# Reading mutations in a minibinder for a TnsA-like endonuclease

The starting design is a 77-residue minibinder that lays two helices against the TnsA-like endonuclease subunit of a heteromeric transposase from Nocardiaceae.

Target sequence: MDGAFVRVRNEVGGLSTVPLRAVCVEHLVGLVPVRSLTWYSGQRSFPGWYWSSTMRAHVQYDSRIELSRLLIADFDPSVEEIVAQPFQLVERHDSVVVRRQIPDFLLVHSDRTVTVVNVKTPEALVDEGVRSTFDWVTAALATCRWRHEVWTGADPVLLANVRFLAGFRRPHHRQELLASVAREGPGHTVTEVERMLGNRSNWREIRPAVFHLLWRHILHASLDEPLSAAALLLGEAST

Starting binder: MKTKEEIIDQLYKIADKLYIIHSRAKGEDAEIVIDYMLESNILIDDAFDNKDLKKVEKKTDKLEKKVDSMYDYYLKN

On binder helix 1, Y12 rests against target F168 and P208, D16 pairs with target R207, and Y19 lies among target N161, F164, P226 and L227. On helix 2, D35, D45 and D49 form salt bridges with target arginines: the first with R64, the second with R169 and R170, and the third with R170.

Every structure here is computed, and each effect on binding comes from a calculated assessment of the interface, not an experiment. Each variant is built on the running best and compared with it.

## I8A, Y19F, L38Y and D45M

What happens when a hydroxyl moves from position 19 to 38, while 8 shrinks and 45 loses its charge?

Result: A large predicted loss, with no reliable placement of the binder. Methionine cannot reproduce D45's salt bridges to target R169 and R170, a plausible cost, but the four mutations cannot be judged separately.

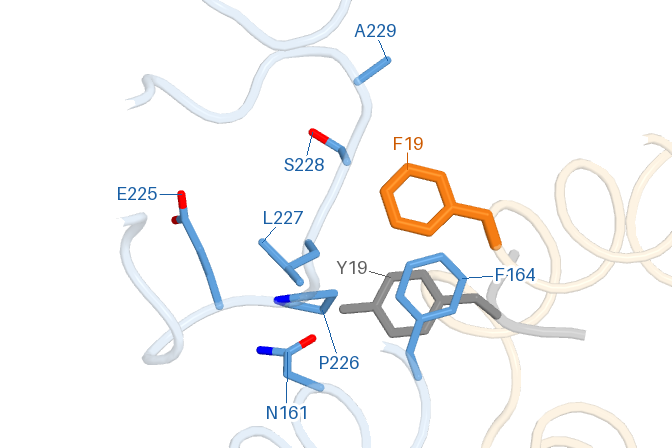
Y19F near target N161, F164, P226 and L227, with the old side chain gray, the new one orange and target residues blue. These views use one predicted model apiece and draw its polar contacts as dashes; the text follows the consensus of the predictions, so the two can differ.

## I34M

How does an unbranched side chain compare with isoleucine on helix 2?

Result: The variant outperforms the start in silico and becomes the running best. I34 only grazed target R163. M34 settles against target L159, A160 and R163, and its backbone hydrogen-bonds to R163. Methionine's reach and flexibility probably let it cover this patch. Binder M37 and L38 also gain contact with that arginine, although Y19 loses its hold on target N161 and P226.

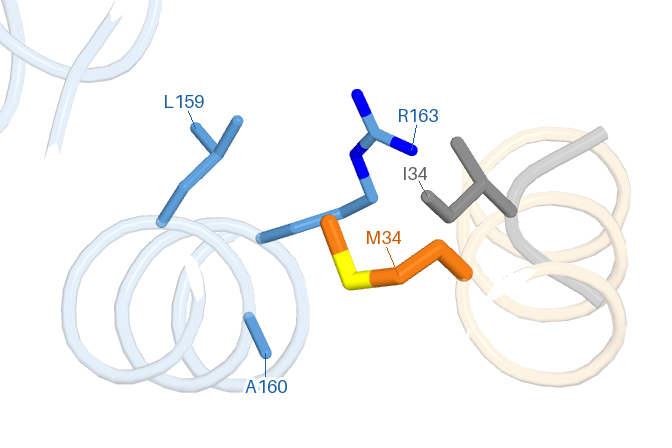
I34M beside target L159, A160 and R163.

## S23D, L38M, I42T and F48M

Can the binder take an added acid, a threonine and two methionines?

Result: This is a far poorer predicted binder, and its pose is uncertain. L38 had touched target R64, L67 and R163, and F48 had covered target R170 and H172. S23 and I42 made only glancing contact. No single cause can be identified.

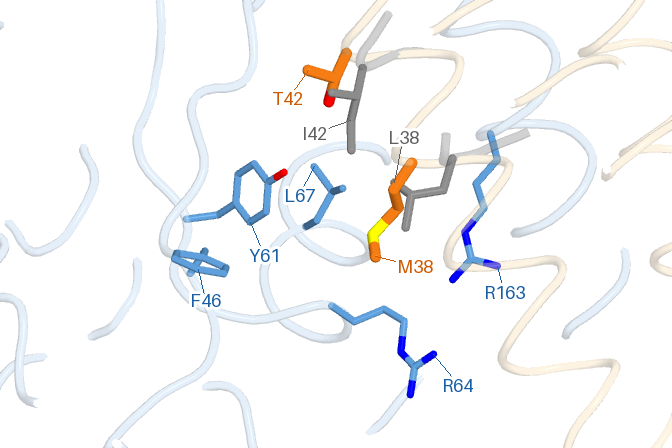
L38M and I42T near target Y61, R64, L67 and R163.

## H22F

What does a nonpolar ring do in place of histidine on helix 1?

Result: Predicted binding is essentially unchanged, so H22 stays. F22 keeps the contact with target P226 and adds target A160, but touching more surface brings no clear benefit here.

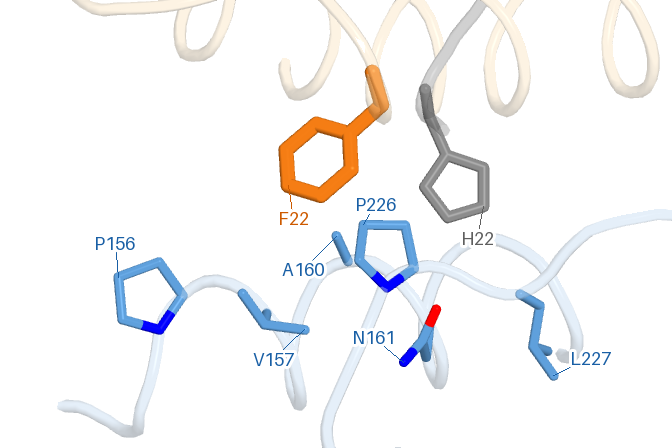
H22F near target A160, N161 and P226.

## A15N, H22L, M34E and L38K

What follows from charging two helix 2 positions while altering two on helix 1?

Result: The variant underperforms badly in silico and finds no dependable pose. Three nonpolar contact residues become polar, including A15 beside target F168. Lysine at 38 would also bring positive charge toward target R64 and R163. Any of these could contribute.

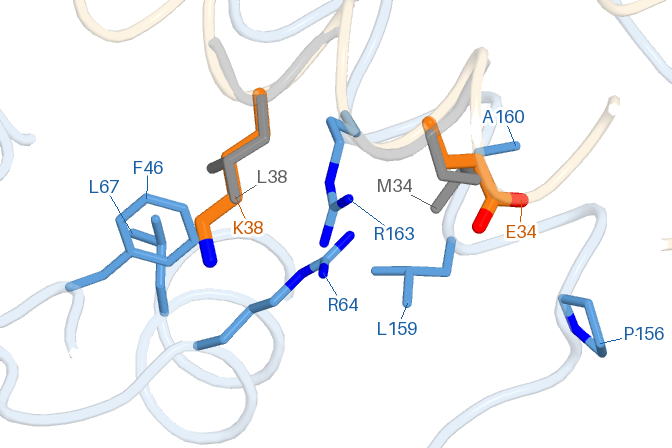
M34E and L38K laid onto the earlier pose, near target R64, L159, A160 and R163.

## K13D

Does reversing a charge on helix 1 matter?

Result: There is no appreciable predicted change, and K13 is retained. The lysine sat near the like charge of target R204, whereas D13 forms a salt bridge with it. An exposed ion pair may gain little over contact with water.

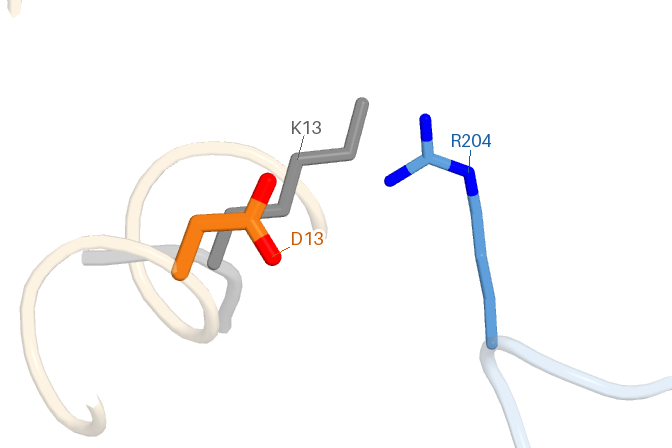
K13D beside target R204.

## M34F

How does an aromatic ring compare with methionine at 34?

Result: F34 makes a poorer predicted binder. It touches target R64 and R163 but gives up L159, A160 and the backbone hydrogen bond to R163. Together with the isoleucine result, this suggests that shape and flexibility matter here beyond hydrophobicity alone.

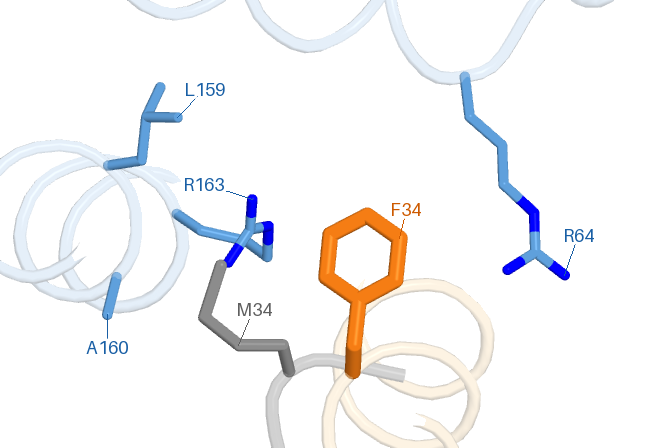
M34F among target R64, L159, A160 and R163.

## D16Y, Y19R, M34G and D49Y

What if two acids become tyrosines, alongside a new arginine and a glycine?

Result: The predicted loss is large, and no trustworthy pose emerges. The mutations remove the acids that paired with target R207 and R170, strip away M34's side chain, and put a charge where Y19 met target F164 and F211. Their individual costs are unknown.

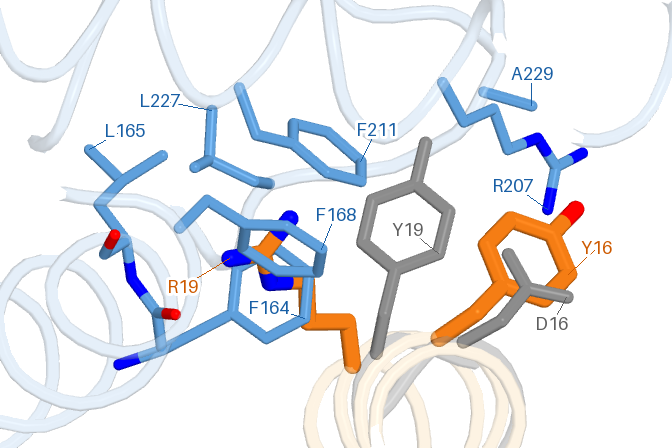
Y19R and D16Y laid onto the earlier pose, near target F164, R207, F211 and L227.

## M37F

How does the same methionine-to-phenylalanine swap fare one helical turn along?

Result: In silico, it underperforms by a wide margin. F37 touches target R163 and F164 just as M37 did, so its own contacts do not explain the drop. Binder D35 loses its salt bridge to target R64, hinting that the rigid ring disturbs the fit nearby.

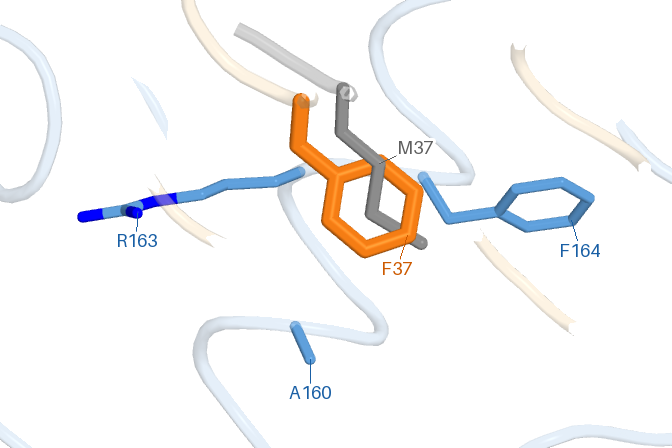
M37F beside target A160, R163 and F164.

## Y12G, Y19L, S23W and D45Q

Can a new tryptophan stand in for two tyrosines and an acid?

Result: The variant is a much poorer predicted binder, and it sits differently. W23 reaches target A160, N161 and P226, but L19 retains only F164. G12 loses the ring contacts with target F168, H172 and P208, and Q45 lacks the salt bridges to R169 and R170. The new contacts apparently cannot compensate.

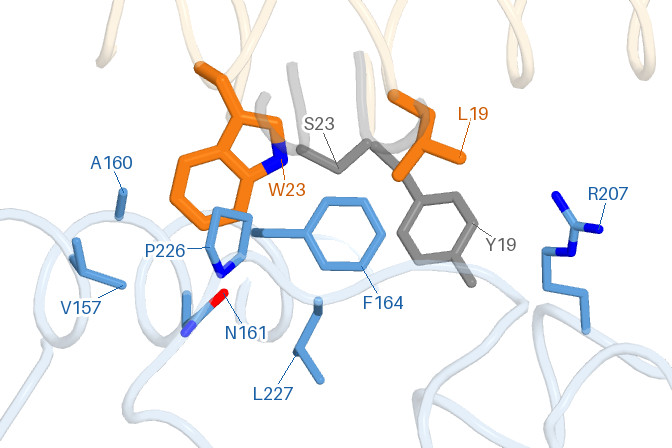
Y19L and S23W near target A160, N161, F164 and P226.

## D35N

How much changes when an acid becomes its matching amide?

Result: This small mutation brings a large predicted loss. D35 formed a salt bridge with target R64, while N35 merely brushes R64 and R163, and contacts gained elsewhere do not rescue it. Since the two side chains are similar in size, charge is the likely difference.

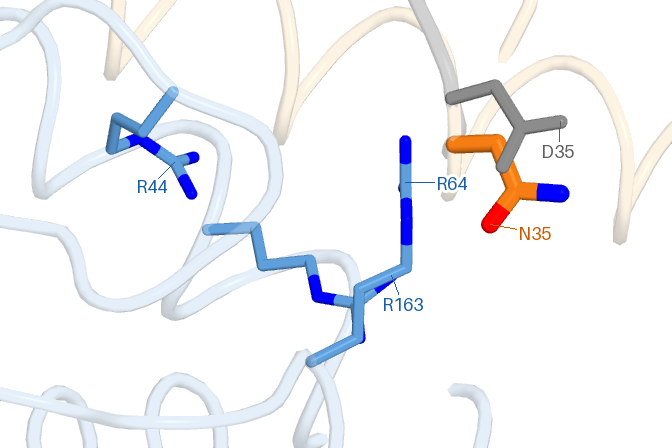
D35N near target R44, R64 and R163.

## D16W

What about trading a helix 1 acid for tryptophan?

Result: The two designs are about level in silico, and the running best stands. W16 gives up the salt bridge to target R207 but lies against F164, R207, F211 and S228. Binder M34 meanwhile loses target L159 and A160. The added packing may roughly offset these losses.

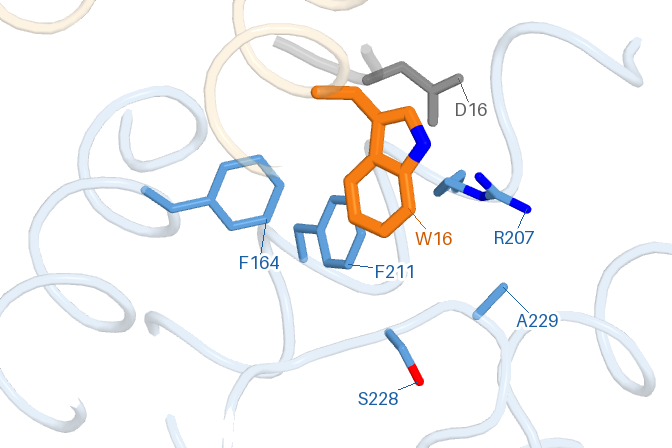
D16W among target F164, R207, F211 and S228.

## D49H

Can histidine serve in place of aspartate at 49?

Result: It is a far poorer predicted binder, with no convincing pose. D49 hydrogen-bonded to target H58 and paired with target R170. Histidine is bulkier and lacks the negative charge, so this site probably calls for a carboxylate.

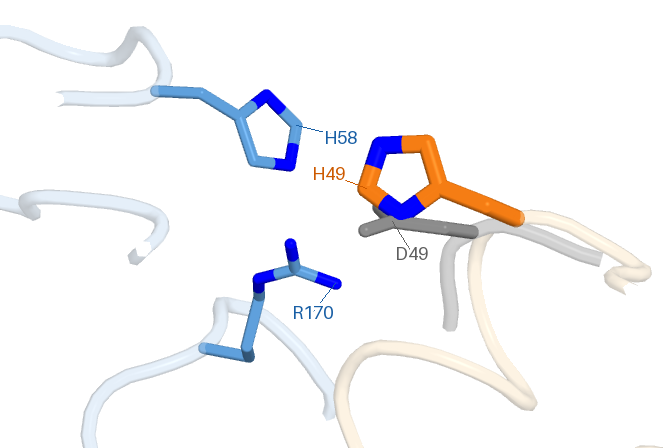
D49H laid onto the earlier pose, beside target H58 and R170.

## D9F, Y12W, D16E and F48S

What comes of adding bulk along helix 1 while trimming helix 2?

Result: A predicted gain, and all four mutations join M34 in the running best. F9 meets target R204, where D9 had no steady contact. W12 keeps target F168, H172 and P208, adds H173, and hydrogen-bonds to the backbone of G167. The longer E16 preserves the salt bridge to target R207 while reaching F164 and F211. S48 stays against target R170 and now hydrogen-bonds to H172, and Y19 regains target N161 and P226. The credit belongs to the set.

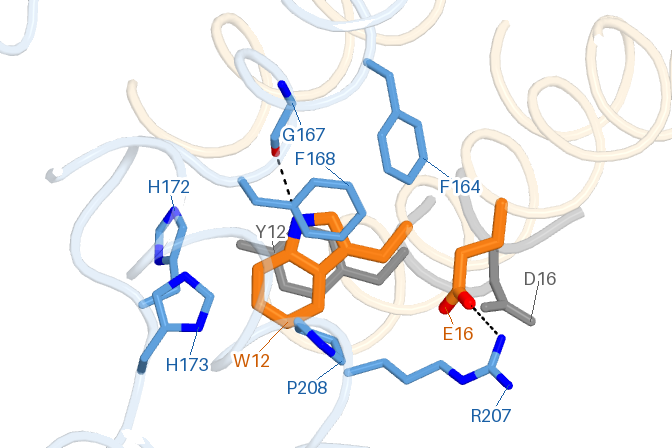
Y12W and D16E near target F164, G167, F168, H172, H173 and R207.

## F9W, E16Q, I44Q and D45L

How does the binder respond to two fewer acids, a larger ring and a polar residue at 44?

Result: It underperforms sharply in silico and cannot be placed with confidence. Q16 and L45 cannot form the salt bridges to target R207, R169 and R170, and Q44 replaces a nonpolar contact with target G167. D16W showed that the R207 pairing can be traded away, so that loss alone is a doubtful explanation.

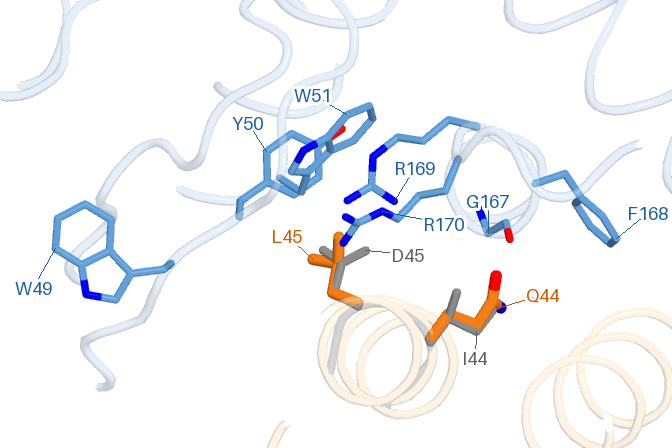
D45L and I44Q laid onto the earlier pose, near target G167, R169 and R170.

## A15K, E16K, Y19E and H22I

What does rewriting the charges along helix 1 do?

Result: The outcome is a large predicted loss. The binder adopts another pose, in which none of these positions holds a steady target contact. Charged groups at 15 and 19 probably suit the surface around target F164 poorly, and K16 would face target R207 in the earlier arrangement.

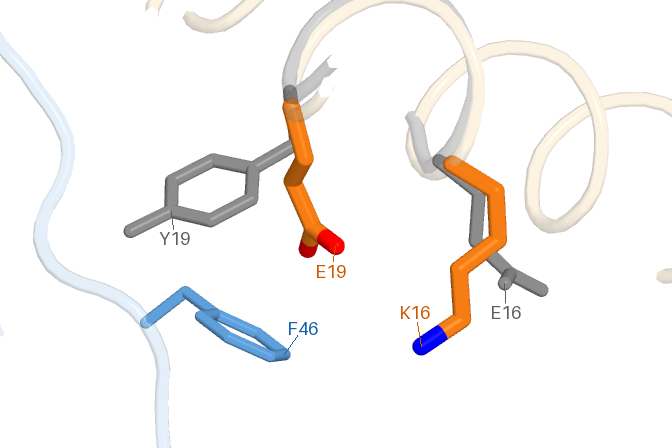
Y19E and E16K near target F46, with the old binder laid onto the new pose.

## Y19S

What if tyrosine 19 shrinks to serine?

Result: Predicted binding holds about steady, and Y19 remains. S19 loses target N161 and P226 but still touches F164 and hydrogen-bonds to the backbone of L227. Binder M37 and I42 pick up target A160 and L67. The ring therefore appears dispensable in this design, which cautions against blaming earlier losses on position 19 alone.

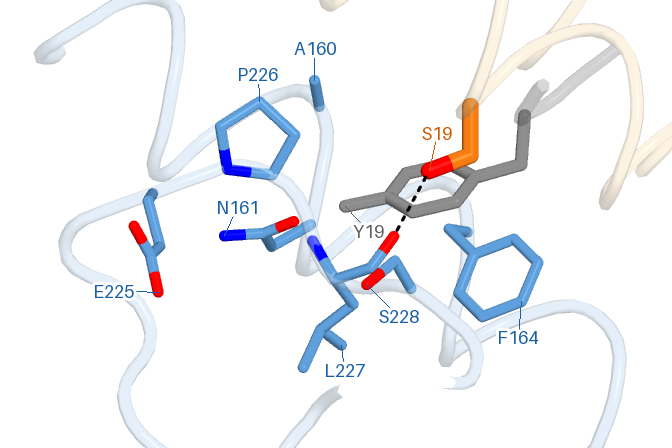
Y19S near target N161, F164, P226 and L227.

## A15L, Y19F, L38F and D49E

How do four chemically conservative mutations add up?

Result: The variant underperforms the running best in silico and is set aside. L15 adds target G167, and E49 keeps the bonds to target H58 and R170. F19 loses the hydrogen bonds to target N161 and L227, while F38 trades target R64 and R163 for Y61. Either loss might matter, but neither is isolated.

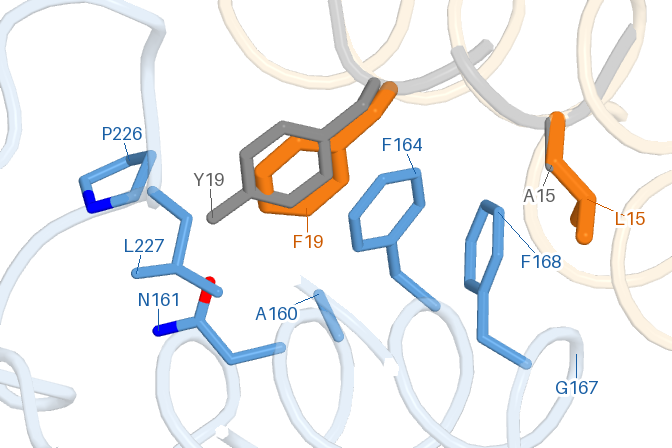
Y19F and A15L near target N161, F164, G167, F168 and L227.

## What this target wants from a binder

The best design carries D9F, Y12W, D16E, I34M and F48S. It is a better predicted binder than the start, with a confidently modelled interface.

Final binder: MKTKEEIIFQLWKIAEKLYIIHSRAKGEDAEIVMDYMLESNILIDDASDNKDLKKVEKKTDKLEKKVDSMYDYYLKN

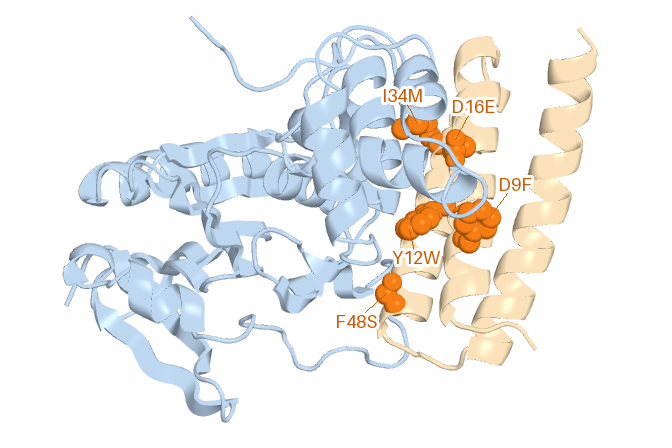
The final complex, with the target pale blue, the binder pale orange and side chains that differ from the start as orange spheres.

On helix 2, the predictions favor acids facing the target's arginines and flexible nonpolar side chains along target L159 to F164. Single mutations support D49, M34, M37 and D35, although D35's salt bridge is not among the final model's main contacts. D45 and L38 also look worth keeping, but were only changed in groups.

On helix 1, they favor W12 against target F168 and H172, with E16 spanning target R207 and the rings of F164 and F211. That evidence comes as a package with F9 and S48. Positions 13, 19 and 22 each tolerate a substitution without a predicted gain.

The predictions argue against removing the charge at 35 or 49, placing phenylalanine at 34 or 37, and crowding new charges onto the face that meets target F164 and F168.